Q: The target is a thiol-disulfide oxidoreductase from Bdellovibrionales.

Target sequence: MEKPKSTSHSGITVYYDGLCQLCSREIAHYRKLEGAENIAFVDITSSGFDANTEGLDPHKIHKSLHVRDSEGQIFTGVEAFIVIWTQLRSLKKIVPFVSFAPVKKTLEAGYFLFAKIRPLLPRKKCSDSPYCKT

Starting binder: SEEERRRMRRLILFILESLAREAEDPAEINEAIRKVRELMRDERVSFIEFLERVLELLEELKETGDFSKDVKSSLKVLIFIVRSDLRRELRQ

Co-folded model of the target and the binder:
């Protein structure tokens, strides 16, 4: 697939769930920040997305945020957010604090709880569209 | 700027020291810390060379160290941060 025509040069690729309202809101916020031009945002719920072609596990991709750097390394969960924040100028300032091991562990515990309650959160419905085969 | 470069050097050291306190056997992390401090004191080492040497140390530490998943994950993130800054310096 020739979709990524502009290599994200020194950038990263963020794989997010476009049907998750909370996740979509967070991504929309990041798009507005300085540094977002170095981030390729990929909606894993789009018709063109194939996890296997991207080298990602189809079973895990929808369970947590995934971020790929320019070297191909995959980061998930809290670490994926830290990688994103490193690219966003206004948020890079918090990276030292959140990278401190006790703080990072606390955030990981919080993200684990979020992941367990995430299925209970509102999702965008596909069945309201004649183009959707739900 | 030179202030951002000083902060980056201190950040690397701060994170490594944090990981050494977390690890069950911090011997290899402490050796890496010693090498980073030595590089920081050597005025002949440019910032780009510092980042290159640190990146090599961190990648070796991640590959050869017998660390918990949490410590290895933190090393992976630190490697990303260092590589990101190195790439920025090389663009100038």
């Amino acid at each position: 697939m020739e979709k990524p025509k502009s290599t994200s040069h020194s950038g990263i690729t963020v794989y997010y769930d476009g049907l998750c309202q909370l996740c979509s809101r967070e991504i929309a916020h990041y798009r507005k920040l300085e540094g977002a031009e170095n981030i390729a945002f990929v909606d894993i719920t789009s018709s063109g997305f194939d996890a296997n072609t991207e080298g990602l596990d189809p079973h895990k991709i929808h369970k947590s945020l995934h971020v790929r750097d320019s070297e191909g390394q995959i980061f998930t969960g809290v670490e994926a957010f830290i990688v994103i924040w490193t690219q966003l100028r206004s948020l890079k300032k918090i990276v030292p604090f959140v990278s401190f091991a006790p703080v990072k562990k606390t955030l990981e515990a919080g993200y684990f709880l979020f992941a367990k309650i995430r299925p209970l959160l509102p999702r965008k419905k596909c069945s309201d569209s004649p183009y959707c085969k739900t | 700027s030179e202030e951002e470069r000083r902060r980056m050097r201190r950040l690397i050291l701060f994170i490594l020291e944090s990981l050494a306190r977390e690890a069950e056997d911090p011997a290899e992390i402490n050796e890496a810390i010693r090498k980073v401090r030595e590089l920081m004191r050597d005025e002949r080492v440019s910032f780009i060379e510092f980042l290159e040497r640190v990146l090599e140390l961190l990648e070796e530490l991640k590959e050869t160290g017998d660390f918990s998943k949490d410590v290895k994950s933190s090393l992976k993130v630190l490697i990303f941060i260092v590589r990101s800054d190195l790439r920025r310096e090389l663009r100038q």

A: All structures here are modeled, and the effects on binding are estimates that no experiment has tested.

Q: What does F to L at position 80, in the binder's fourth helix, do?

A: The predicted effect is negative, so the starting design remains the baseline. Neither version can be placed reliably on the target, so contacts cannot explain the difference.

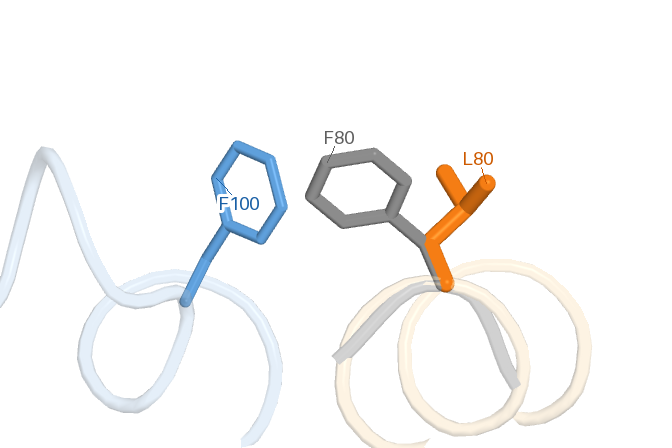
F to L at position 80 near target F100, with the old binder overlaid on the new pose (old side chain gray, new orange, target residues blue). Dashes in these pictures mark polar contacts in a single prediction; the discussion ignores those that don't recur across predictions.

Q: And S to Q at position 18, in the first helix?

A: Predicted affinity increases, and this becomes the baseline. The binder now has a credible placement, with Q18 hydrogen bonding to the backbone of target A101. Glutamine's extra length probably reaches a partner that serine cannot.

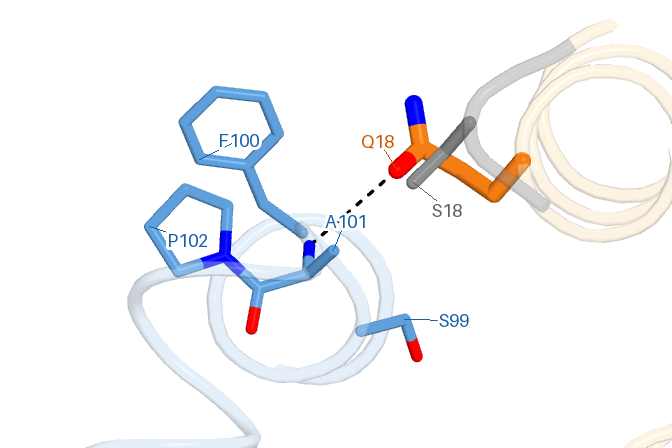
S to Q at position 18, with target S99, F100, A101 and P102.

Q: The next step changes K to E at position 76, R to N at position 83 and R to Q at position 87, all in the fourth helix. What happens?

A: The variant is far inferior by the score and is dropped. In the baseline, K76 rests against target Q73 and R83 against target E71, while R87 hydrogen bonds to target S70 and forms a salt bridge with E71. The variant has no dependable binding mode. Removing three positive charges beside an acidic patch is a plausible cause, though this step cannot separate the mutations.

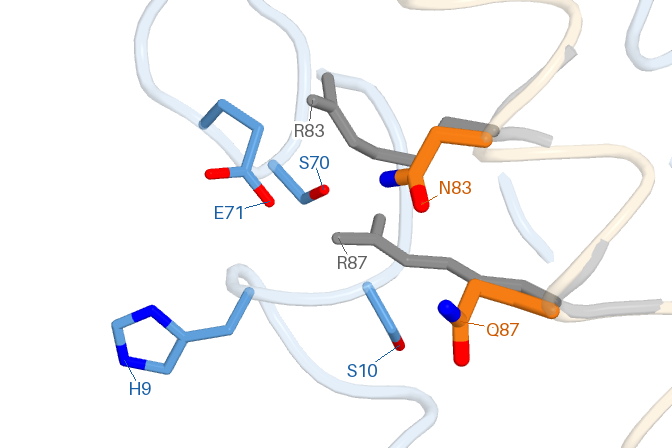
R to N at position 83 and R to Q at position 87, overlaid on the earlier pose, with target H9, S10, S70 and E71.

Q: How does F to L at position 80 fare with Q18 present?

A: Predicted affinity decreases sharply, so F80 stays. Its ring nestles among target I12, D69, V83, T86 and Q87, whereas with leucine the binder's placement becomes uncertain. The smaller side chain presumably cannot fill the site as a broad, flat ring does.

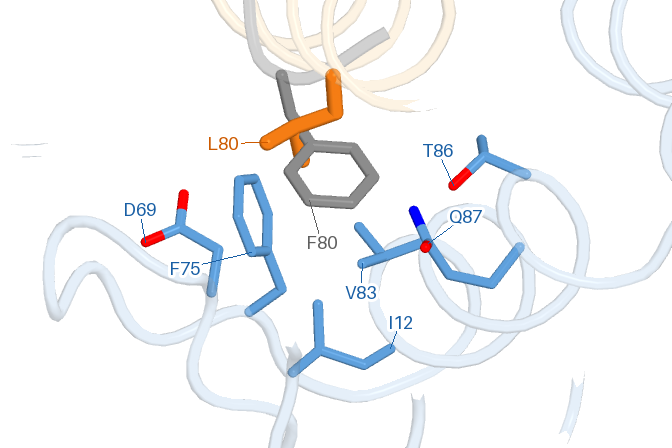
F to L at position 80, with target I12, D69, F75, V83, T86 and Q87.

Q: What about S to M at position 74, in the fourth helix?

A: It is expected to enhance affinity and is kept. Serine's hydrogen bond to target K104 gives way to methionine lying against that residue, whose long carbon chain suits a nonpolar neighbor. Binder L11 and Q18 also gain contact with target V95 and F100, respectively, while F80 loses target T86. The added packing seems to outweigh the losses.

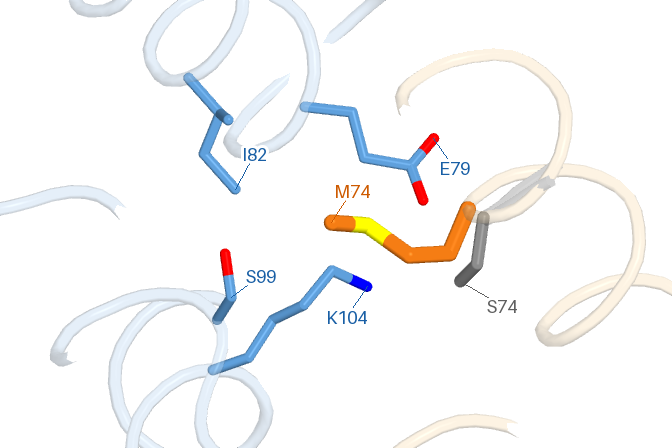
S to M at position 74, with target E79, I82, S99 and K104.

Q: What comes of L to T at position 11, in the first helix, with K to E at position 69, in the fourth?

A: The predicted effect is positive, and both join the baseline. L11 touches target V95 and P96, while the smaller T11 keeps only P96. Binder position 69 has no lasting contact either way. Elsewhere, V77 gains target I82, and F80 trades target F75 for T86. These shifts do not clearly explain the gain or assign it to either mutation.

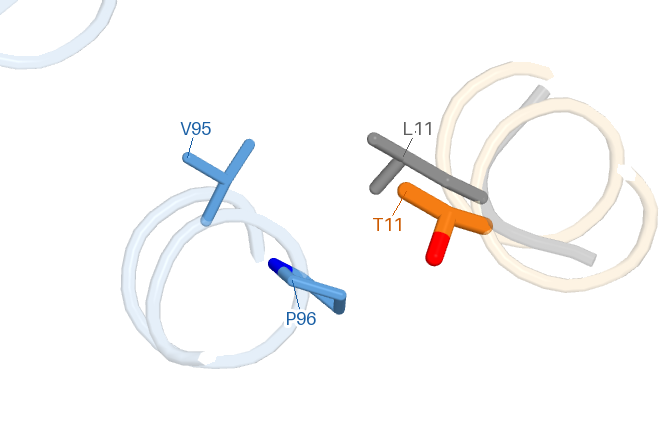
L to T at position 11, with target V95 and P96.

Q: And S to N at position 73, in the fourth helix?

A: Predicted affinity is essentially unchanged, so S73 stays. Serine hydrogen bonds to target E79, while asparagine simply sits against it, apparently an even trade.

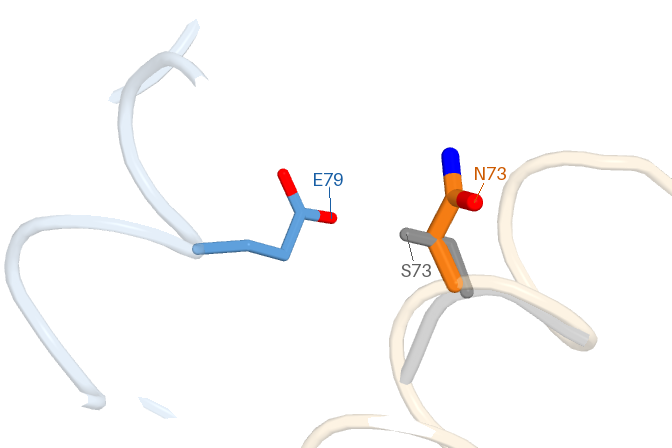
S to N at position 73, with target E79.

Q: What does R to K at position 88, near that helix's end, do?

A: The predicted effect is neutral, and the baseline stands. Arginine lies close to target K92 and lysine close to target R89, so either leaves one positive charge facing another.

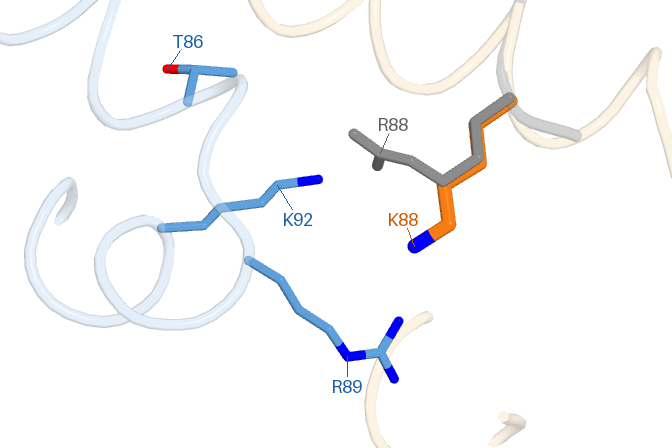
R to K at position 88, with target T86, R89 and K92.

Q: How about D to E at position 70, V to T at position 82 and R to E at position 88, all in the fourth helix?

A: This variant is superior by the score, and all three carry forward. D70 has no regular partner, but the longer E70 forms a salt bridge with target K105, despite lying near the negative target E108. E88 replaces a like-charge encounter with target K92 by a salt bridge to target R89. Binder position 82 makes no consistent contact before or after. The new charge pairs probably help, but neither is tested alone.

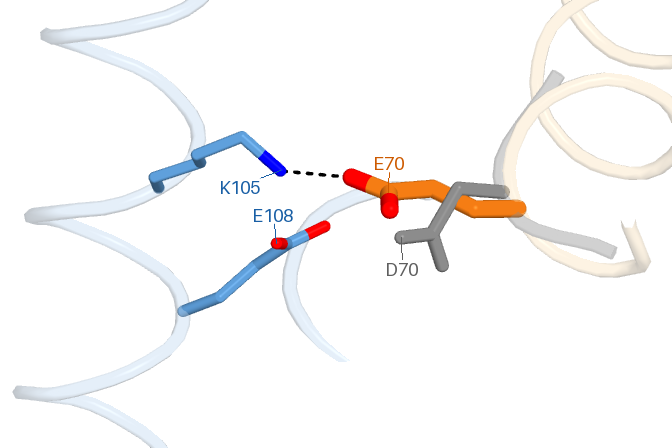
D to E at position 70, with target K105 and E108.

Q: What follows from I to M at position 81, in the same helix?

A: It is expected to reduce affinity, so I81 remains. Isoleucine only grazes target I82, T86 and V95, while methionine presses more fully against T86 and V95. The contacts do not explain the loss, and closer packing alone is evidently no guarantee of a gain.

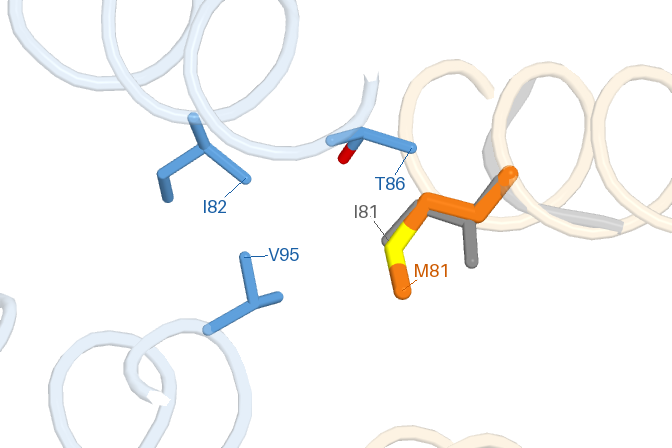
I to M at position 81, with target I82, T86 and V95.

Q: Next come I to K at position 15 and Q to N at position 18, in the first helix, with M to K at position 74. What is the result?

A: The predicted effect is strongly negative, and none is kept. In the baseline, I15 meets target S99, Q18 engages target F100 and the A101 backbone, and M74 lies against target K104. The variant has no convincing placement. Lysines may be repelled near K104, and asparagine may be too short for the backbone bond, but their separate effects are unknown.

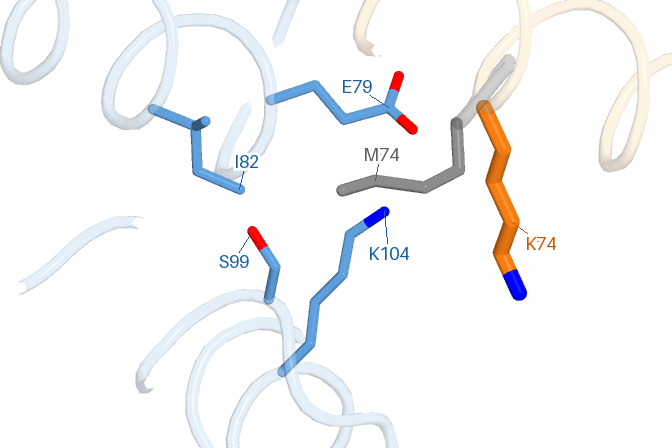
M to K at position 74, with target E79, I82, S99 and K104.

Q: And L to E at position 57, in the third helix, with S to N at position 73?

A: The pair is about level by the score, so the baseline holds. Neither residue at position 57 steadily engages the target. N73 only brushes target E79, again suggesting that serine's hydrogen bond there is dispensable.

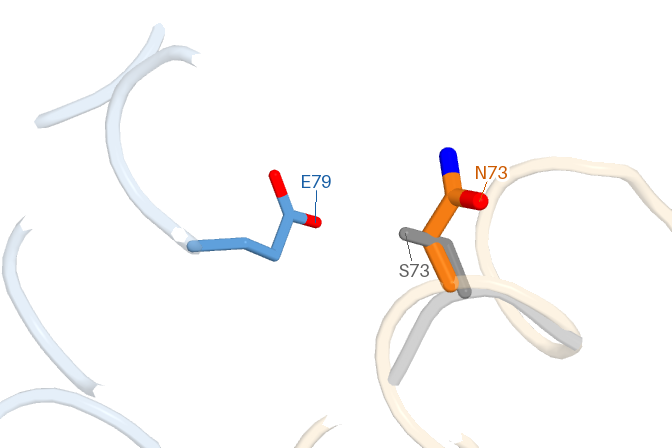
S to N at position 73, beside target E79.

Q: What does K to R at position 76 do?

A: Predicted affinity hardly moves, and K76 stays. Lysine skims target Q73 and F75, while arginine settles against Q73. Both are long and positive, which may make them interchangeable here.

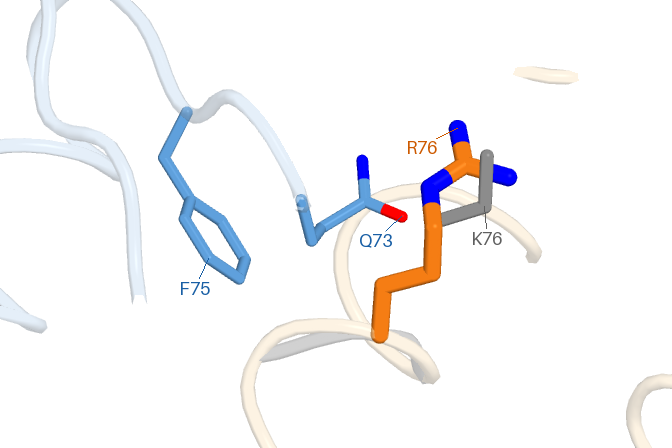
K to R at position 76, with target Q73 and F75.

Q: What about F to H at position 80?

A: Predicted affinity decreases, so F80 is retained. Histidine hydrogen bonds to target D69 and Q87 and touches F75 and V83, and binder K76 also meets target F75. However, phenylalanine's contacts with target I12 and T86 disappear. Polar bonds seem not to make up for the larger hydrophobic ring.

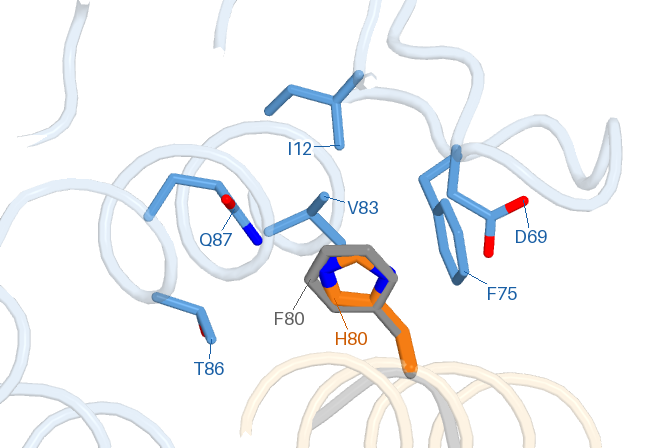
F to H at position 80, with target I12, D69, F75, V83, T86 and Q87.

Q: And K to E at position 76 by itself?

A: It is expected to reduce affinity greatly and is discarded. Lysine has only glancing contact with target Q73 and F75, yet glutamate leaves the binder without a reliable placement. Since arginine is tolerated, charge is the likely reason: this part of the target carries the acidic D69, E71 and E79. This mutation could also account for much of the earlier loss involving binder positions 76, 83 and 87.

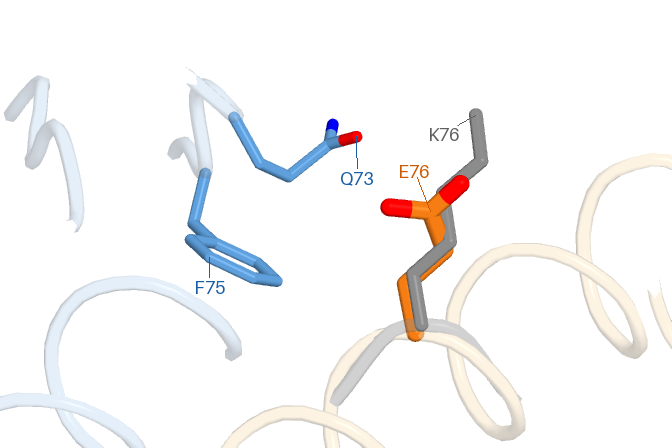
K to E at position 76, overlaid on the earlier pose, with target Q73 and F75.

Q: What happens with R to N at position 7, in the first helix, plus K to L at position 76 and F to H at position 80?

A: The result is far inferior by the score, leaving the baseline in place. N7 loses arginine's faint contact with target K93, and L76 leans on target F75 but lacks lysine's charge. Of phenylalanine's target partners, H80 keeps only V83 and D69, hydrogen bonding to the latter. Q18's bond to target A101 and E70's bridge to target K105 also vanish, suggesting that the combination disturbs the wider interface.

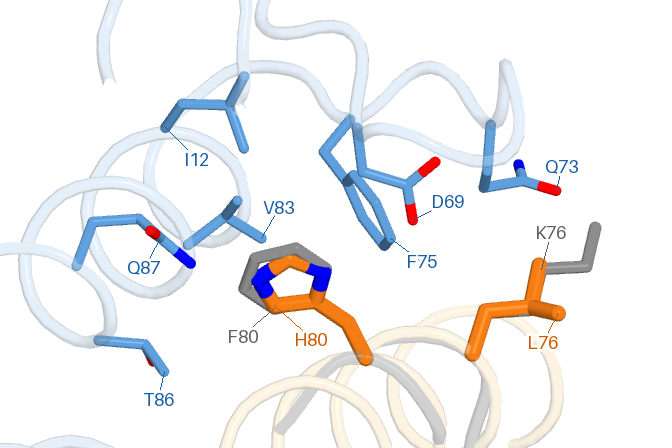
F to H at position 80 and K to L at position 76, with target I12, D69, Q73, F75, V83, T86 and Q87.

Q: How do E to D at position 70 and F to W at position 80 fare together?

A: Predicted affinity decreases steeply, and neither is adopted. The shorter D70 loses the salt bridge and scarcely reaches target K105. Tryptophan keeps phenylalanine's partners and adds target F75, which binder K76 also meets. But hydrogen bonds from Q18 to target A101 and from S84 to target Q87 are lost. The bulkier ring may shift the binder, though either mutation could contribute.

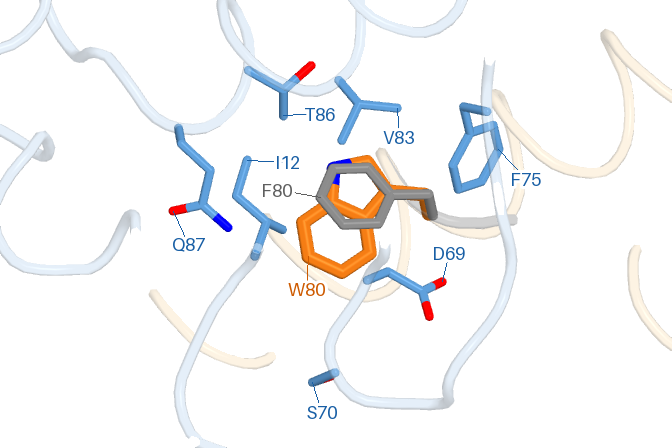
F to W at position 80, with target I12, D69, S70, F75, V83, T86 and Q87.

Q: What about Q to I at position 18 and E to W at position 22, in the first helix, with V to L at position 77, in the fourth?

A: The predicted effect is strongly negative, so the baseline is kept. There, Q18 touches target F100 and bonds to A101, E22 forms a salt bridge with target K105, and V77 fits against target F75 and E79. The variant cannot be positioned with confidence. Isoleucine cannot make that hydrogen bond, tryptophan has no charge, and leucine may crowd its site, so any of them could be responsible.

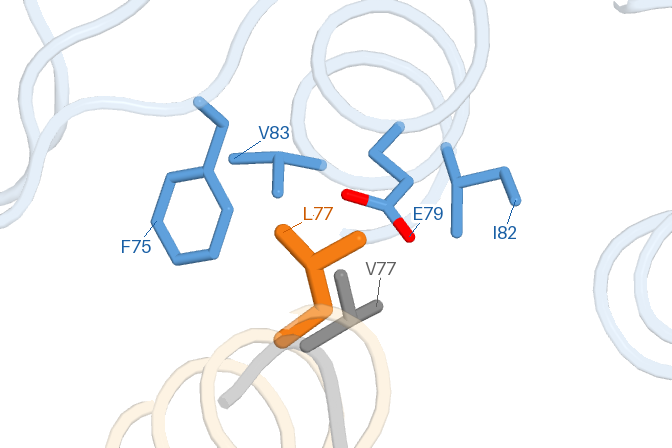
V to L at position 77, overlaid on the earlier pose, with target F75, E79, I82 and V83.

Q: Which design is best overall?

A: The current baseline, carrying T11, Q18, E69, E70, M74, T82 and E88, is far superior to the start by the score, and its interface is confidently predicted.

Final binder: SEEERRRMRRTILFILEQLAREAEDPAEINEAIRKVRELMRDERVSFIEFLERVLELLEELKETGDFSEEVKSMLKVLIFITRSDLREELRQ

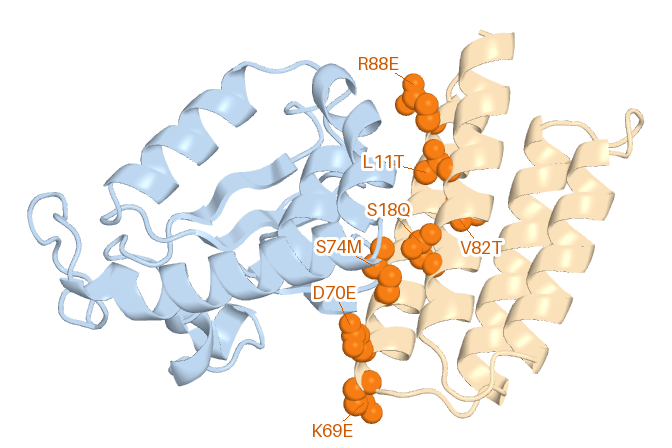
The final complex, with the target pale blue, the binder pale orange and side chains that differ from the start as orange spheres.

Q: What does this target want from a binder?

A: The predictions favor an interface built on the binder's first and fourth helices. Position 80 does best with phenylalanine, set among target I12, D69, V83, T86 and Q87. Position 18 suits glutamine, which reaches the target's A101 backbone, and position 74 suits methionine against target K104. Binder T11, F14 and I15 cover the target's P96, S99 and F100 patch, and V77 meets target F75 and E79, though none of these is tested alone.

The favored charges complement the target's. Binder E4 and E88 pair with target R89, D85 with target K92, and E22 and E70 with target K105. On the acidic side, binder R83 and R87 meet target E71, and position 76 takes lysine or arginine.

The predictions argue against glutamate at 76, leucine or histidine at 80, and methionine at 81. Tryptophan at 80 and replacements of Q18 also look risky, although that evidence comes only from combined mutations.